Nanobody variants against a Pseudoalteromonas DUF5666 protein

Our target is a DUF5666 domain-containing protein from Pseudoalteromonas, or possibly one domain of it: MAIPGLIRNFESDTPLPANRFVAADIGDFMATNATGIQSPILGVTEQGTDKKLRVDVVMTQLAPIELGGDFAGGEYAVSDSEGRAIPLDPAAHTEDTEIHVAGKVLEKGDAGTIVDIHIAPFVIIK

Our starting binder is this nanobody: EVQLVESGGGLVQAGGSLRLFCAASGFTGSAFLMAWLRQAPGKRREWVAMIDDEGDATYADSVKDRFTISRDNAKNTVSLQMNSLKPEDTAIYFCAAFIPDPYPPLYYLEHWGQGTQVTVSS

Here is the predicted structure of the unmutated complex.
């Protein structure tokens, strides 16, 4: 039996798709699109937003994430501009930016597919 | 003050091997993530290999199966064994370490060494 992760309901000002990284937004339990390597990662959307713009977010353990790039398995992931997972590139940030790492993708996958990520956020700073 | 010192670079013929070594000092505890990056003349800096504090290693496609990264957490050292070297591997190789920020948690400060030159002749 798998041990379930933490899933919490959030609200959003905009529709959010399923299986994407989201960031915390201003306000009580607000979520918004993750838009790149500088987006602080709250978690991964489960089903996306409903008609009232409520969304369940998987915040811990494993979640299915849509890939925005190819993964070899065991690689750390960051968000692309649409909240999809792309592999961490430690040379990617500029002097004034943080890299917000979402976790580790556990299996090989091609861009456009959905695979499991182990959600384990951390930040690389200069 | 955090310092990273690379060594082991040099001139080698194609097909040869080199081992790079990097020691990180000037902080308490262990680095979370250590990496080798390289920069060839006229090119952007690119990552080569990374290894986390649990020993999980990942490699750029261009060096996979030829290079091996390893680390000693107690000494905060990392090495890169480079086999079957090609002229395309010619670059300055930089050691990087991502060290826990004492405040706030789960933030890691990146630090870089000065680099060591590797030249692979054809």
């Amino acid at each position: 039996m798998a041990i379930p992760g933490l899933i919490r309901n959030f609200e959003s000002d905009t529709p959010l798709p399923a299986n994407r990284f989201v960031a915390a937004d201003i306000g009580d339990f607000m979520a918004t699109n993750a838009t790149g390597i500088q987006s602080p990662i709250l978690g991964v959307t489960e089903q996306g937003t409903d008609k009232k713009l409520r969304v369940d977010v998987v915040m811990t353990q494993l979640a299915p994430i849509e890939l925005g790039g190819d993964f070899a398995g065991g690689e750390y992931a960051v968000s692309d501009s649409e909240g999809r997972a792309i592999p961490l590139d430690p040379a990617a940030h500029t002097e004034d930016t943080e890299i917000h790492v979402a976790g580790k993708v556990l299996e090989k996958g091609d861009a456009g597919t959905i695979v499991d990520i182990h959600i384990a956020p951390f930040v690389i700073i200069k | 003050e955090v310092q990273l010192v690379e060594s082991g670079g040099g001139l080698v013929q194609a097909g040869g091997s080199l081992r790079l070594f990097c020691a990180a000092s000037g902080f308490t505890g262990s680095a979370f993530l250590m990496a080798w990056l390289r920069q060839a003349p006229g090119k952007r800096r690119e990552w080569v290999a990374m290894i986390d504090d649990e020993g999980d290693a990942t490699y750029a496609d261009s060096v996979k199966d030829r290079f091996t990264i390893s680390r000693d957490n107690a000494k905060n050292t990392v090495s890169l064994q480079m086999n079957s070297l090609k002229p395309e591997d010619t670059a300055i190789y930089f050691c990087a370490a991502f060290i826990p920020d004492p405040y706030p948690p789960l933030y890691y400060l990146e630090h870089w060494g000065q680099g060591t030159q590797v030249t692979v002749s054809s």

The site centers on the target's C-terminal stretch, F122 to K126. The binder's CDR3 runs alongside it, with L106, Y108 and E110 making backbone hydrogen bonds to target V123 and I125. Nearby, CDR2 aspartates pair with target K104, and framework residues rest against the target's D89 to A91 loop.

Every structure and outcome here is computed, with no measurement behind it. Residues are numbered sequentially along each chain, not by an antibody scheme. Each round makes one change to the working design, the best so far.

1. The binder with L109Y, in CDR3, is predicted to underperform the starting design. Leucine lies against target I125, whereas with tyrosine the complex cannot be modelled reliably. The larger side chain may not fit, but we have no contacts to check that against. We keep leucine.

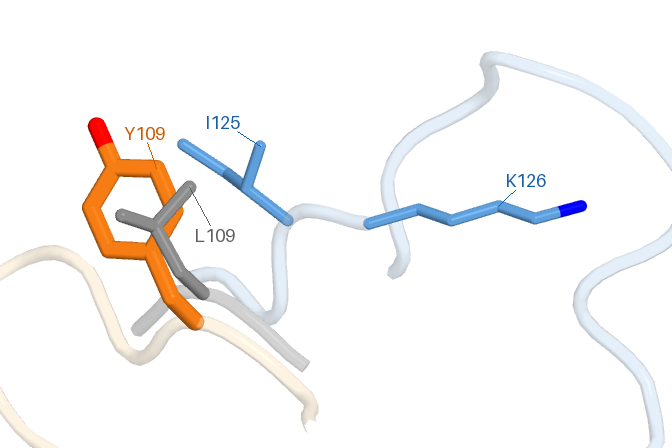
L109Y beside target I125 and K126, with the old side chain gray, the new one orange and target residues blue. Dashes in these pictures mark polar contacts in a single prediction; some don't hold up in repeat predictions, and the text doesn't count them.

2. Looking at L109H, the predicted binding verdict is favorable. Histidine touches target I125 just as leucine does, so the contacts don't explain the gain. Perhaps a compact, polar ring suits this spot better than either leucine or tyrosine. H109 joins the working design.

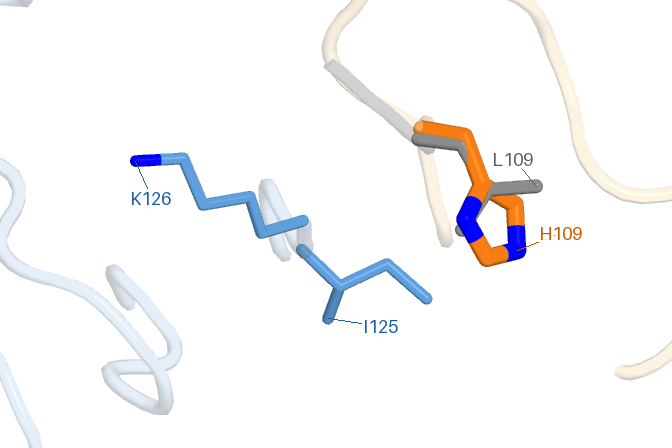
L109H beside target I125 and K126.

3. When L106F is introduced into CDR3, modelled binding holds steady. Phenylalanine keeps both the contact with target F122 and the backbone hydrogen bond to V123, while binder L37 loses touch with target P90. An aromatic ring seems to offer nothing beyond leucine's hydrophobic surface, and L106 stays.

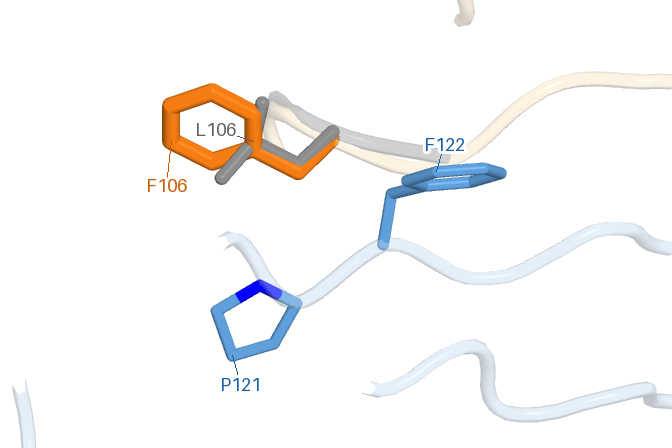
L106F with target P121 and F122.

4. The binder with E54D, in CDR2, is expected to match the working design. Neither residue holds a lasting contact with the target, so shortening the side chain while keeping its charge probably disturbs little. We stay with E54.

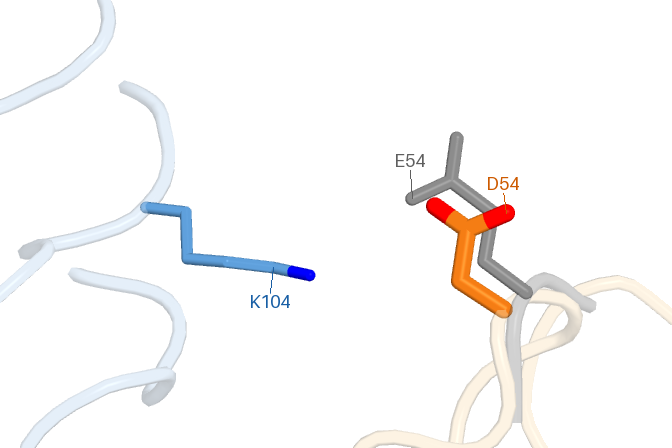
E54D shown with target K104.

5. For Y107V, back in CDR3, the computed verdict is neutral. Tyrosine lies across target V123 and I125, while valine reaches only I125. A small nonpolar contact appears to be enough, but without a gain we keep Y107.

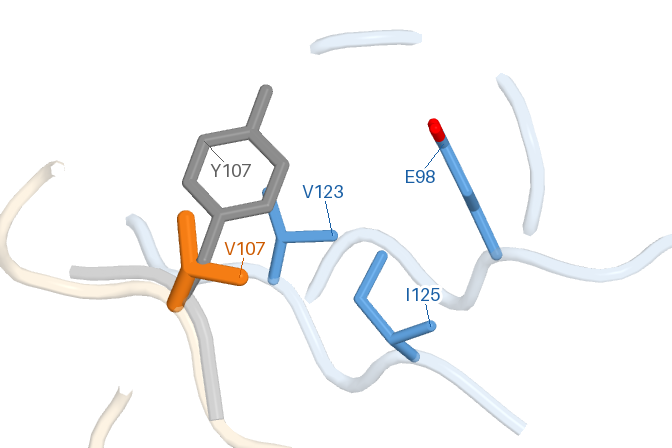
Y107V with target E98, V123 and I125.

6. When we put Y107I into the working design, predicted binding stays about level. Like valine, isoleucine is branched and hydrophobic, and it keeps target I125 while giving up V123. This again suggests that the side-chain contact with V123 is dispensable. Tyrosine remains.

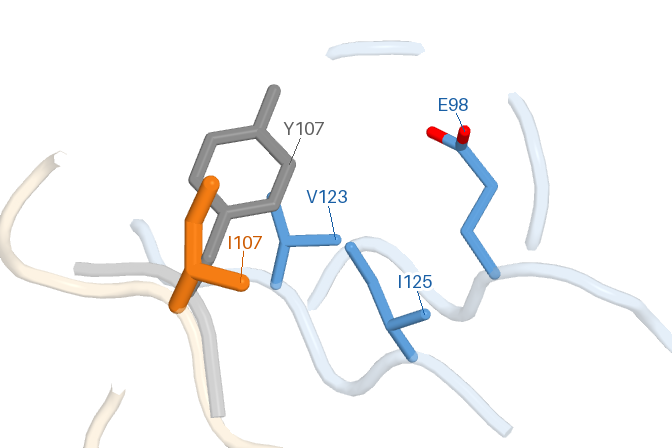
Y107I with target E98, V123 and I125.

7. The binder with Y108H, one step along CDR3, is predicted to be on a par with the working design. Histidine preserves the contact with target F122 and the backbone hydrogen bonds to V123 and I125, so one ring can apparently stand in for another. Binder L37 and W47 let go of target P90 and D89, respectively, at no evident net cost. We retain Y108.

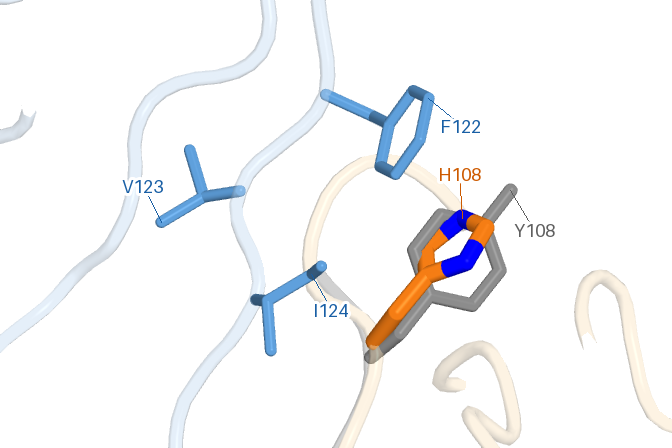
Y108H alongside target F122, V123 and I124.

8. Turning to Y107D, the predicted verdict is strongly unfavorable. Where tyrosine covers target V123 and I125, aspartate leaves us without a trustworthy model of the complex. Since valine and isoleucine are tolerated, the likely problem is a negative charge, which is costly to bury against nonpolar side chains. We discard the change.

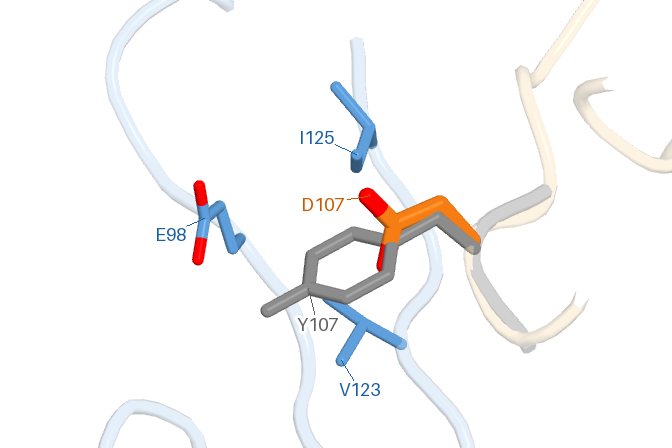
Y107D with target E98, V123 and I125.

9. When Y108S is introduced, modelled binding declines sharply. Tyrosine leans on target F122 while its backbone pairs with the strand, but the serine variant cannot be placed with any certainty. A small, polar side chain probably fails to cover this hydrophobic patch. Y108 stays.

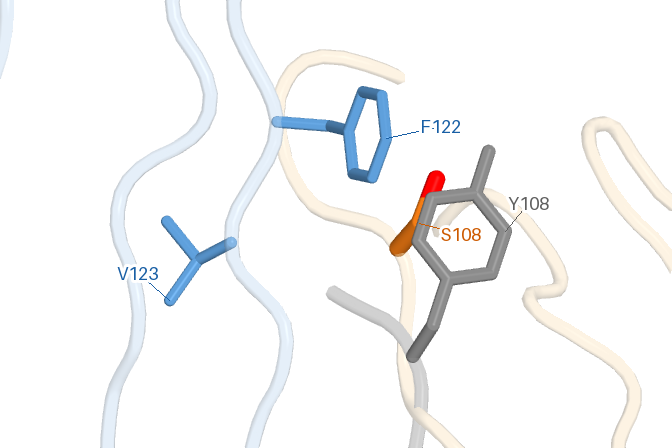
Y108S with target F122 and V123.

10. The binder with T58R, in CDR2, is predicted to fall short of the working design. Threonine sits against target G74 and E75. Arginine keeps E75, loses G74 and hydrogen-bonds to the backbone of target G73. Meanwhile, binder L33 parts from target Y76, and binder L37 from target P90. Accommodating the long side chain may cost more packing than the new bond repays, so we keep T58.

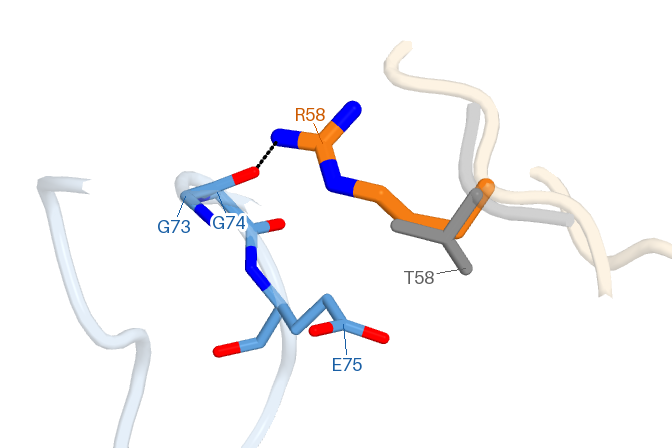
T58R beside target G73, G74 and E75.

11. Looking at Y108M, the computed verdict is neutral. Methionine retains tyrosine's backbone hydrogen bonds and its contact with target F122, and also reaches I124. Elsewhere, binder E54 gains a salt bridge to target K104, while binder L106 slips off F122. A flexible hydrophobic chain seems an adequate substitute for the ring, but the working design is unchanged.

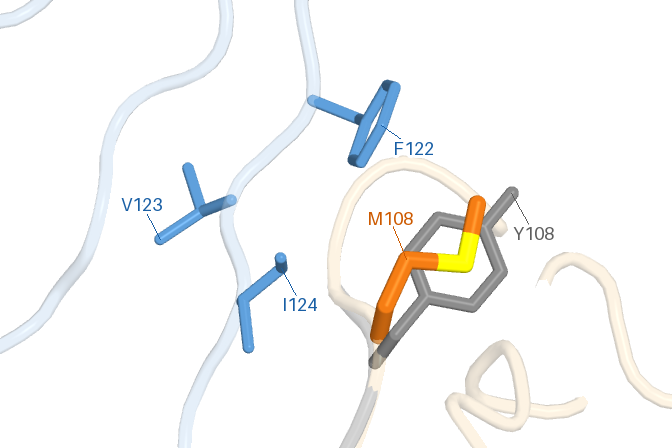
Y108M alongside target F122, V123 and I124.

12. When F32L goes into CDR1, predicted binding holds steady. Phenylalanine touches target Y76 and F122, and leucine only F122. The hydrogen bonds from binder D52 to target Y76 and from binder E110 to target H93 disappear, while binder E54 forms a salt bridge with target K104. These shifts may cancel out, or simply matter little. We keep F32.

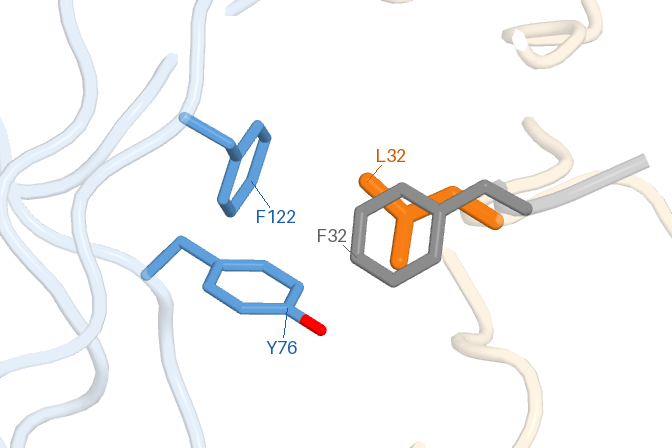
F32L with target Y76 and F122.

13. The binder with F98Y, at the base of CDR3, is predicted to outbind the working design. Phenylalanine meets target P90 and I124, whereas tyrosine meets only I124. Binder F32 also loses target Y76, and binder E110 its hydrogen bond to target H93. The added hydroxyl shows no bonding partner on the target, so the contacts leave this gain unexplained. We carry Y98 forward along with H109.

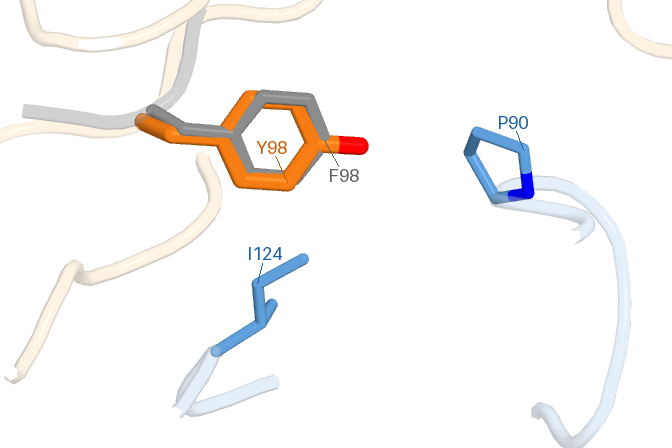
F98Y with target P90 and I124.

14. For P104R, also in CDR3, the modelled verdict is favorable. Proline has no persistent contact with the target, and arginine only grazes target I125. Elsewhere, binder M50 picks up target Y76. Replacing a rigid proline may let the loop settle better, though that is conjecture. R104 enters the working design.

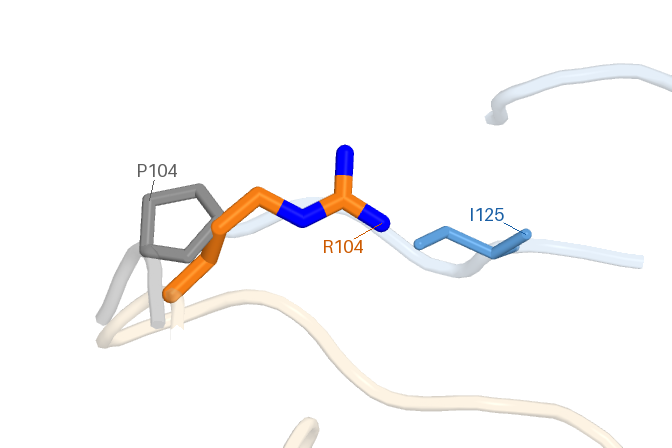
P104R near target I125.

15. When Y108A is introduced, predicted binding declines. Alanine keeps the backbone hydrogen bonds to target V123 and I125 but no longer reaches F122. Binder L33, W47 and M50 also lose target F122, D89 and Y76, respectively, although binder D52 now rests against Y76. Together with serine, this suggests that position 108 needs side-chain bulk as well as backbone pairing. We keep tyrosine.

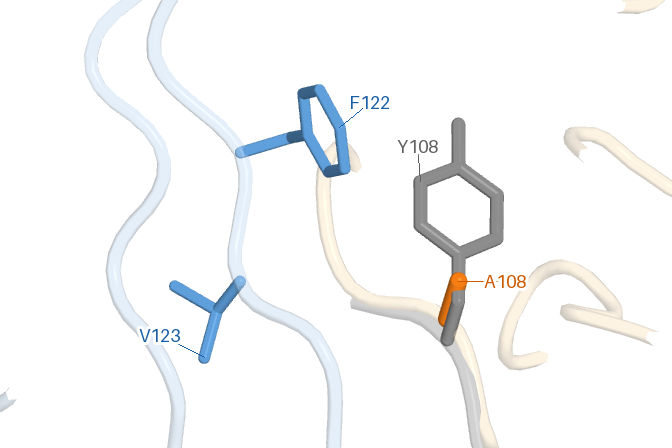
Y108A with target F122 and V123.

The best design overall carries L109H, F98Y and P104R. Its interface is modelled with confidence, and it is predicted to bind far better than the start. Here is its sequence: EVQLVESGGGLVQAGGSLRLFCAASGFTGSAFLMAWLRQAPGKRREWVAMIDDEGDATYADSVKDRFTISRDNAKNTVSLQMNSLKPEDTAIYFCAAYIPDPYRPLYYHEHWGQGTQVTVSS

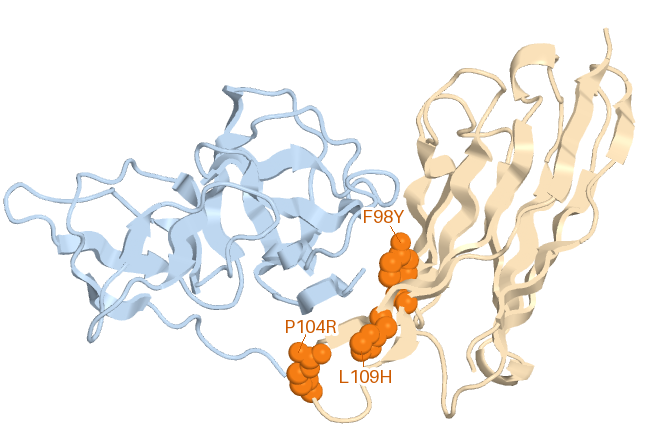
The whole final complex, with the target pale blue, the binder pale orange and the side chains changed by F98Y, P104R and L109H as orange spheres.

So what does this target want from a binder? The predictions favor a CDR3 that pairs with target V123 and I125 through the backbone of positions 106, 108 and 110. Around that core, the best design sets binder D52 and D56 against target K104, and binder E110 against target K126. Binder F32 and L33 cover target F122, while binder L37, W47 and M50 cover target P90. Of these surrounding side chains, only F32 is varied here, and leucine does about as well.

Within CDR3, the predictions favor leucine or phenylalanine at 106, and nonpolar surface at 107, whether from tyrosine, valine or isoleucine. Position 108 calls for enough reach to meet target F122, as tyrosine, histidine and methionine have. Tyrosine at 98, arginine at 104 and histidine at 109 are also preferred, for less certain reasons. And the predictions steer us away from aspartate at 107, small side chains at 108, tyrosine at 109 and arginine at 58.